Client: The site on this Sphingomonas LuxR C-terminal-related transcriptional regulator mixes positively charged side chains with nonpolar ones, so a binder must handle both charge and grease.

Target: MAKSAHISLFGDNEIAREGLKRLLVEGGFETRCRAVDEIGKVAGELDDEPEHVIIVDAQSAEAGLVACAAIREQLKSARIVLIGDGCDTATVRRSLTMGADGYLARQVSYEPLILMLELVSMGEKILPTEFVEDFASNGHVAAVAKWDDVKTRNNLSEREIGILRCLVEGDANKVIARKLGIAEATVKVHVKAILRKLHVLNRTQAAIWVVNQGLLEEQSLAACDDA

Starting 80-residue minibinder: SSEFERQFEQFRRNANPVRDKEEGSDFFDAIATALESDDPDAEDDIEAVRRAYAKSSDPALSAIARSLLATVRRERREAQ

Predicted structure:
């Protein structure tokens, strides 16, 4: 019986891609498959609706994450599911931050796979059990983006990174000054420099920018949600 | 560049007497950051930073901050 959801499958391995397409069609999904390197060419033509499930089965975790980000840049409502070789918590966390709605181990059995894809098409997130045990309750999940990469890419100083971390916590300048052991006037100067370098208008937008980069620390996540 | 900027760079290059190197670095970096800004409030921000460090317990840093205040006052009088 045909499902209401339809699938775009992007896979690097031609035999695996065609095999997975056959399984999805037998599961009742209308399915079209392409190579991963076609994403940039076709993303603008893909349907952007919740009933469209996009599966990425790339050669490596990094290739899958890059593909996910590229799709999400152009498609806001479509569902994105990554398939990978393991349940590396850091990779799963990064995938969610980049806009994935699910992450599946490549070894998943047929019946669970079909059920999981149906749930994703209905708006559920599908995550490995190990990740769920560590997961915060907020809708945004911190990716394992490194602060060093953000620092270099945005020309931020070490002091500016320290201040930016405090801005995410909602700290006022006086509180930041006390935490870092510097003058409040110095904090103000650096906050202005941060806003300029990140091209945002205010400290709330800077905090949102950080969250969208997935730079929250793992401890902060655990403290919020496992109680 | 203004006399203030010239004097600031001279102090920055010759900051060896500042014993609290982290506090000194914080002061010089904040002033330099504000000087690079096109923010219309940059002069007020610079003055606020200098006033804060004029009260530093590091005597060399306090003296540097006070000296830069005196230079700003002299430049304002000459501009009138």
């Amino acid at each position: 019986m045909a499902k209401s959801a339809h699938i775009s499958l992007f896979g690097d391995n031609e035999i695996a891609r065609e095999g997975l397409k056959r399984l999805l069609v037998e599961g009742g999904f209308e399915t079209r498959c392409r190579a991963v390197d076609e994403i940039g060419k076709v993303a603008g033509e893909l349907d952007d609706e919740p009933e469209h499930v996009i599966i990425v089965d790339a050669q490596s975790a990094e290739a899958g994450l890059v593909a996910c980000a590229a799709i999400r840049e152009q498609l806001k409502s479509a569902r994105i599911v990554l398939i990978g070789d393991g349940c590396d918590t850091a990779t799963v966390r990064r995938s969610l931050t980049m806009g994935a709605d699910g992450y599946l181990a490549r070894q998943v059995s047929y019946e669970p796979l079909i059920l999981m894809l149906e749930l994703v098409s209905m708006g559920e997130k599908i995550l490995p059990t190990e990740f769920v045990e560590d997961f915060a309750s907020n809708g945004h999940v911190a990716a394992v983006a490194k602060w060093d990469d953000v620092k270099t890419r945005n020309n931020l100083s070490e002091r500016e990174i320290g201040i930016l971390r405090c801005l995410v916590e909602g700290d006022a300048n006086k509180v930041i000054a006390r935490k870092l052991g510097i003058a409040e006037a110095t904090v103000k100067v650096h906050v202005k420099a941060i806003l300029r370098k990140l091209h945002v208008l205010n400290r709330t937008q800077a905090a949102i920018w950080v969250v969208n980069q997935g730079l929250l620390e793992e401890q902060s996540l655990a403290a919020c949600d496992d109680a | 560049s203004s006399e203030f900027e010239r004097q600031f760079e001279q102090f920055r290059r010759n900051a060896n007497p500042v014993r609290d190197k982290e506090e000194g670095s914080d002061f010089f970096d904040a002033i330099a950051t504000a000087l690079e800004s096109d923010d219309p409030d940059a002069e007020d921000d610079i003055e606020a930073v200098r006033r804060a460090y004029a009260k530093s317990s590091d005597p060399a840093l306090s003296a540097i901050a006070r000296s830069l205040l005196a230079t700003v006052r002299r430049e304002r009088r000459e501009a009138q």

Consultant: All structures and binding effects here are computed predictions, not experimental findings. Positions up to 80 refer to the binder, and higher numbers to the target.

Client: Asp26 forms a salt bridge with target Arg159 and touches Ile182, while loop residue Asp39 pairs with Lys192. Does mutating aspartate 26 to isoleucine and aspartate 39 to tryptophan hurt binding?

Consultant: Yes, predicted binding suffers greatly, and no reliable bound arrangement emerges. Removing both acids probably costs charge pairing, though their shares cannot be separated.

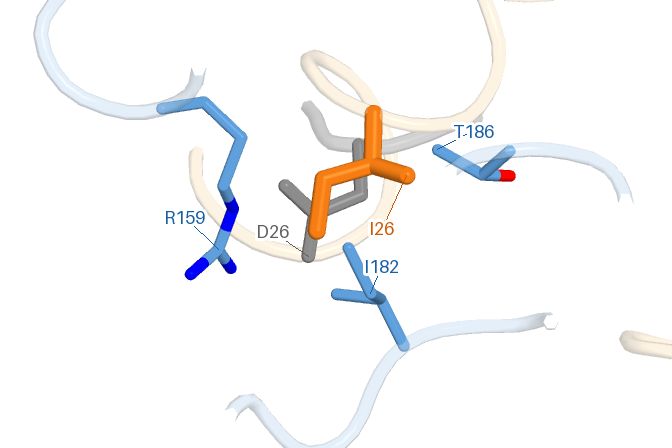
Aspartate 26 to isoleucine, overlaid on the earlier pose near Arg159 and Ile182, with the old side chain gray, the new orange and target residues blue. The close-ups each come from a single predicted structure, whose polar contacts are dashed; the discussion ignores those that don't recur across predictions.

Client: Asp45, in helix 3, bridges to Lys188 and Lys192 and touches Val189. Does aspartate 45 to lysine favour or disfavour binding?

Consultant: It strongly disfavours predicted binding. The binder's placement becomes uncertain, plausibly because a positive charge now faces the target's lysines.

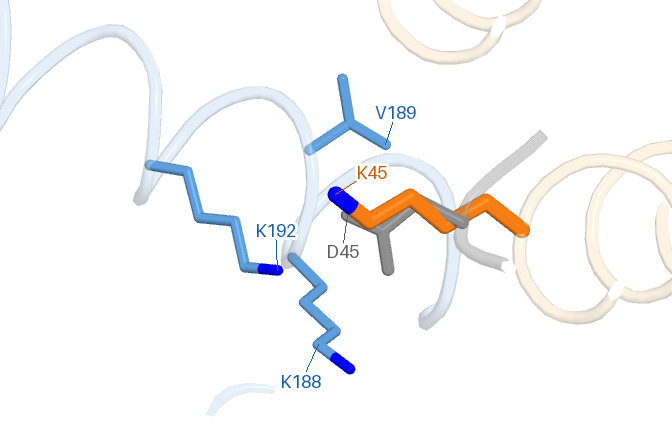
Aspartate 45 to lysine, overlaid on the earlier pose beside Lys188, Val189 and Lys192.

Client: Ala30, in helix 2, rests against Thr186. Does alanine 30 to proline make a poorer binder?

Consultant: Yes, a far poorer one in the prediction, without a dependable pose. Proline lacks a backbone amide hydrogen and likely distorts this helix.

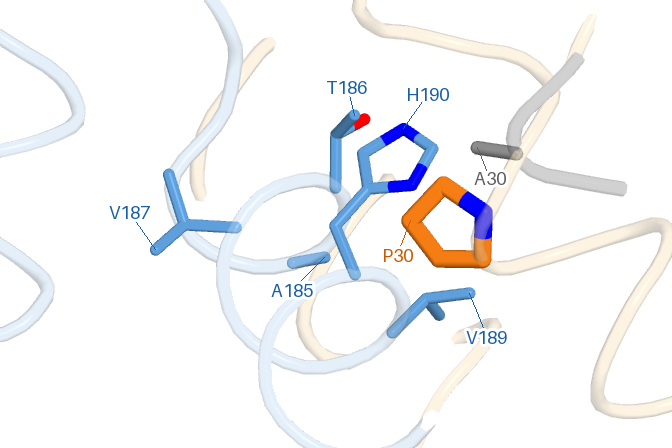
Alanine 30 to proline, overlaid on the earlier pose near Thr186 and Val189.

Client: Tyr53, in helix 3, lies against Ala183. Is binding lost with tyrosine 53 to leucine?

Consultant: Yes, modelled binding declines sharply, leaving the contacts uncertain. Leucine may lack the reach or flat surface of the aromatic ring.

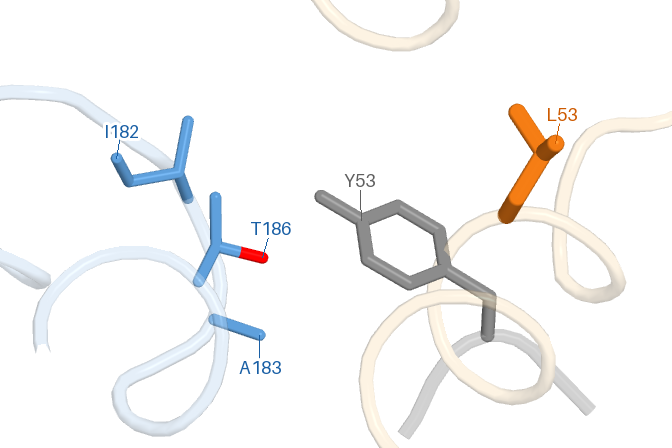
Tyrosine 53 to leucine, near Ile182, Ala183 and Thr186.

Client: Gln7 in helix 1 and Val72 in helix 4 make no lasting target contact. Do glutamine 7 to arginine and valine 72 to phenylalanine give a stronger binder?

Consultant: No, it is predicted to be weaker. Neither replacement engages the target steadily, so contacts do not explain this.

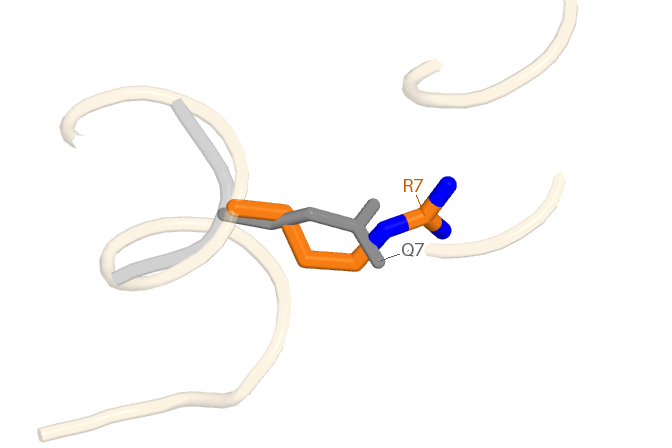
Glutamine 7 to arginine, with no target residue close enough to draw.

Client: Asp45 pairs with the target lysines, and nearby Ala48 grazes Ala185. Do aspartate 45 to valine and alanine 48 to isoleucine hurt?

Consultant: Yes, expected binding falls steeply, with no convincing complex. Valine cannot form salt bridges and isoleucine may crowd the interface; either could be responsible.

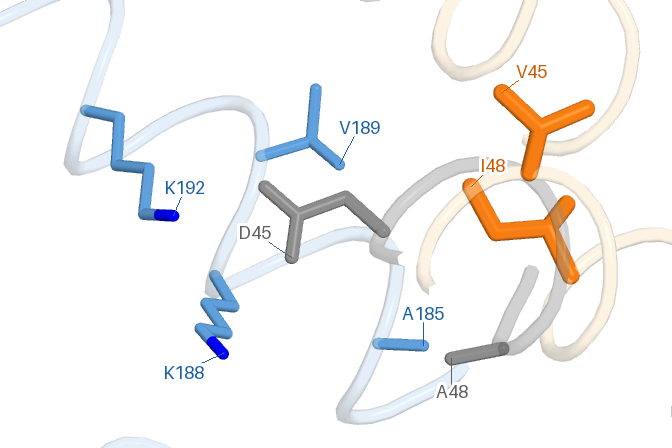
Aspartate 45 to valine and alanine 48 to isoleucine, overlaid on the earlier pose near Ala185, Lys188 and Lys192.

Client: Ala30 meets Thr186, and Asp39 pairs with Lys192. Comment on alanine 30 to asparagine with aspartate 39 to glycine.

Consultant: The pair heavily disfavours computed binding, and the pose is unsettled. Asparagine may be too large here, while glycine removes a charge and could loosen the loop.

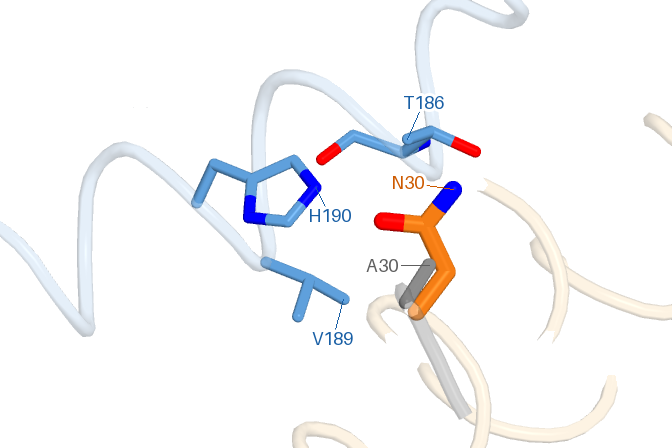
Alanine 30 to asparagine, overlaid on the earlier pose near Thr186, Val189 and His190.

Client: Back to Asp45 and its partners Lys188 and Lys192: is the aspartate 45 to glutamate variant poorer than the current lead?

Consultant: Yes, it is predicted to be poorer, though by less than the lysine variant. Its placement is uncertain despite the retained charge, suggesting that side-chain length also matters.

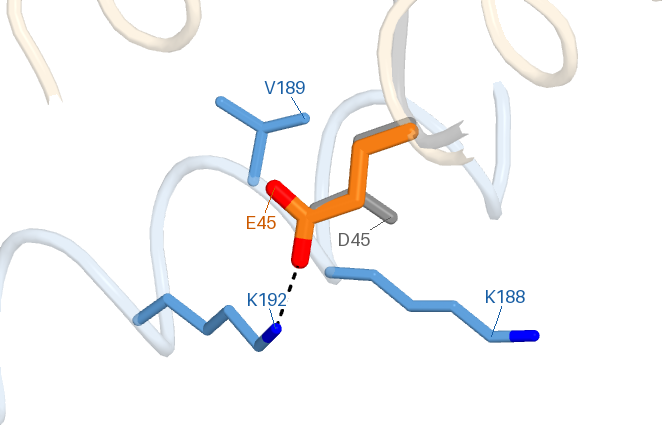
Aspartate 45 to glutamate, beside Lys188, Val189 and Lys192.

Client: Arg50, in helix 3, has no persistent target contact. Is binding lost with arginine 50 to methionine?

Consultant: No, there is a large predicted gain, and this becomes the current lead. Met50 makes no steady contact either, so contacts offer no explanation. Shedding positive charge near a basic site might help.

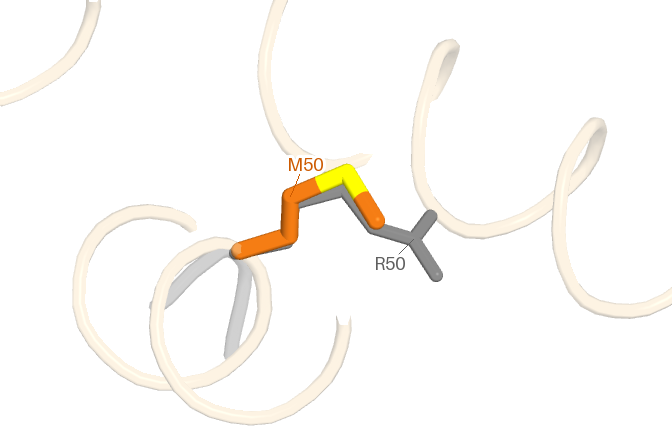
Arginine 50 to methionine, with no target residue near enough to show.

Client: In this new lead, Asp26 still meets Arg159 and Ile182. Is the aspartate 26 to alanine variant stronger?

Consultant: No, it is modelled as weaker. Ala26 keeps the Ile182 contact, Ser25 and Asp29 pick up Arg159, and Tyr53 hydrogen-bonds to the Ala183 backbone. Apparently these do not repay the lost aspartate.

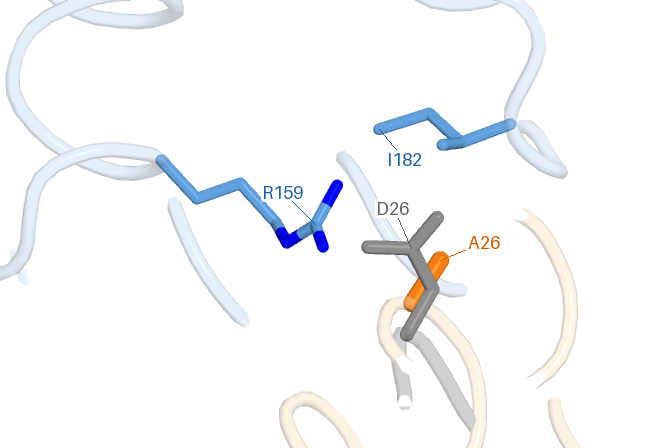
Aspartate 26 to alanine, near Arg159 and Ile182.

Client: Phe11, in helix 1, has no steady target contact, whereas Asp26 has Arg159 and Ile182. Do phenylalanine 11 to tyrosine and aspartate 26 to tryptophan hurt?

Consultant: No, they help predicted binding, and both join Met50 in the current lead. Trp26 spreads across Arg159, Ile163, Ile182, Thr186 and His190, while Ser25 hydrogen-bonds to Arg159 and Asp29 forms a salt bridge with it. The broad ring plausibly supplies packing that alanine cannot. Tyr11 stays out of steady contact, but its contribution cannot be excluded.

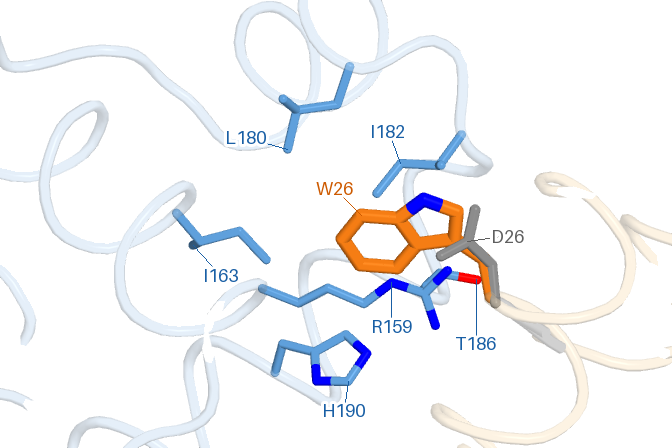
Aspartate 26 to tryptophan, among Arg159, Ile163, Ile182, Thr186 and His190.

Client: Trp26 covers that patch, and Ala52 in helix 3 brushes Ala183. Do tryptophan 26 to glutamine and alanine 52 to asparagine favour or disfavour binding?

Consultant: They greatly disfavour it in the prediction, leaving no trustworthy pose. Losing the ring's packing is a likely cause, though Asn52 may also interfere.

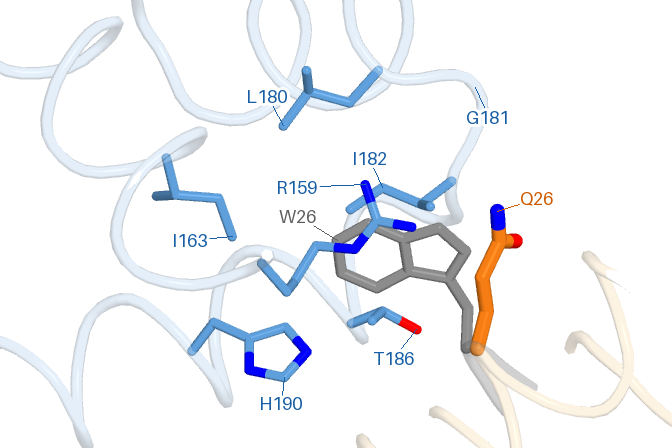
Tryptophan 26 to glutamine, among Arg159, Ile163, Ile182 and His190.

Client: With Trp26 on that patch and Asp45 bridging the lysines, do tryptophan 26 to aspartate and aspartate 45 to asparagine make a poorer binder?

Consultant: Yes, it is expected to be far poorer. Asp26 regains its Arg159 salt bridge and touches Ile182, but Ser25 and Asp29 release Arg159. Neutral Asn45 only skims Lys188, Val189 and Lys192. Reduced packing and lost charge pairing probably both contribute.

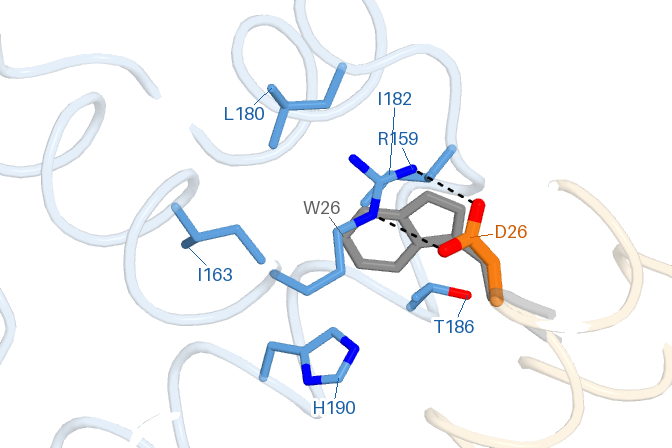
Tryptophan 26 to aspartate, among Arg159, Ile163, Ile182 and His190.

Client: In helix 2, Glu22 pairs with Arg159 and Ala34 touches Val189. Is binding lost with glutamate 22 to aspartate and alanine 34 to valine?

Consultant: Yes, computed binding drops sharply, with no clear docking arrangement. The shorter acid may fall short of Arg159, or branched valine may crowd Val189.

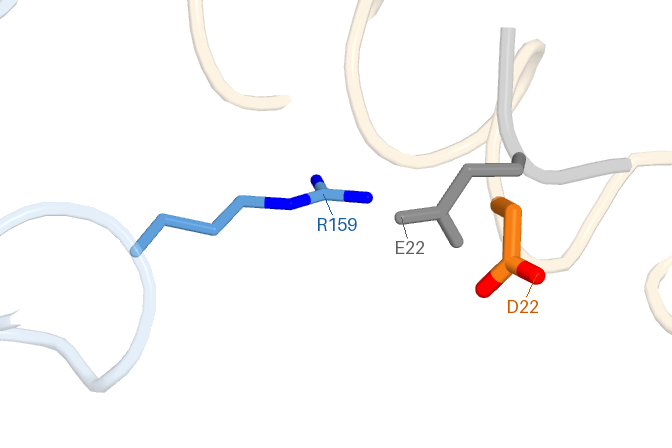
Glutamate 22 to aspartate, overlaid on the earlier pose beside Arg159.

Client: Ala30 contacts Thr186, and Val49 in helix 3 sits against Ala185. Do alanine 30 to serine and valine 49 to aspartate give a stronger binder?

Consultant: No, it is predicted to be much weaker. Ser30 still touches Thr186, while Asp49 meets Ala185 and hydrogen-bonds to Thr186's backbone and side chain. Those bonds may not cover the cost of stripping water from a charged group.

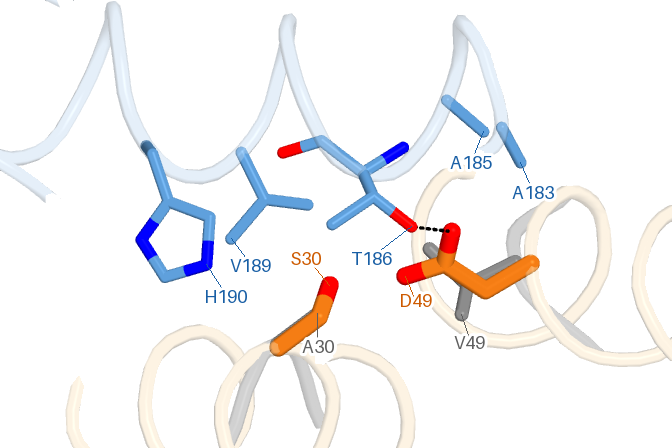
Valine 49 to aspartate and alanine 30 to serine, near Ala185, Thr186 and Val189.

Client: Which design comes out best overall?

Consultant: The one carrying arginine 50 to methionine, phenylalanine 11 to tyrosine and aspartate 26 to tryptophan. It is predicted to bind far better than the start, with a confidently modelled interface.

Final sequence: SSEFERQFEQYRRNANPVRDKEEGSWFFDAIATALESDDPDAEDDIEAVMRAYAKSSDPALSAIARSLLATVRRERREAQ

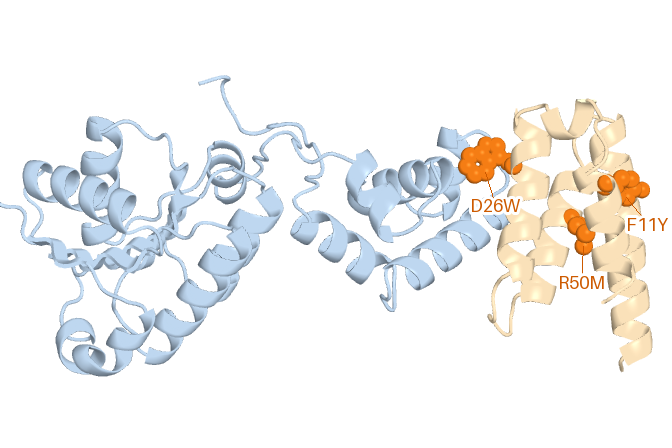
The final complex, with the target pale blue, the binder pale orange and side chains that differ from the start as orange spheres.

Client: What does this target want from a binder?

Consultant: The predictions favour nonpolar packing flanked by acids. Glu22 and Asp29 pair with target Arg159, supported by hydrogen bonds from Ser25. Asp39 and Asp41 pair with Lys192, and Asp45 with both Lys188 and Lys192, where aspartate outperforms even glutamate.

For packing, they favour broad Trp26 against the Ile163 and Ile182 patch, small Ala30 against Thr186, Thr33 and Ala34 against Val189, and nonpolar Val49 against Ala185. Tyr53 both packs and hydrogen-bonds, reaching Ala183 and Thr186. Outside the contacts, methionine is preferred to arginine at 50.

They argue against lysine at 45, proline at 30 and leucine at 53. Less certainly, since these mutations come in pairs, they discourage removing the acids at 39 and 45, enlarging the interface alanines, or putting a charge at 49.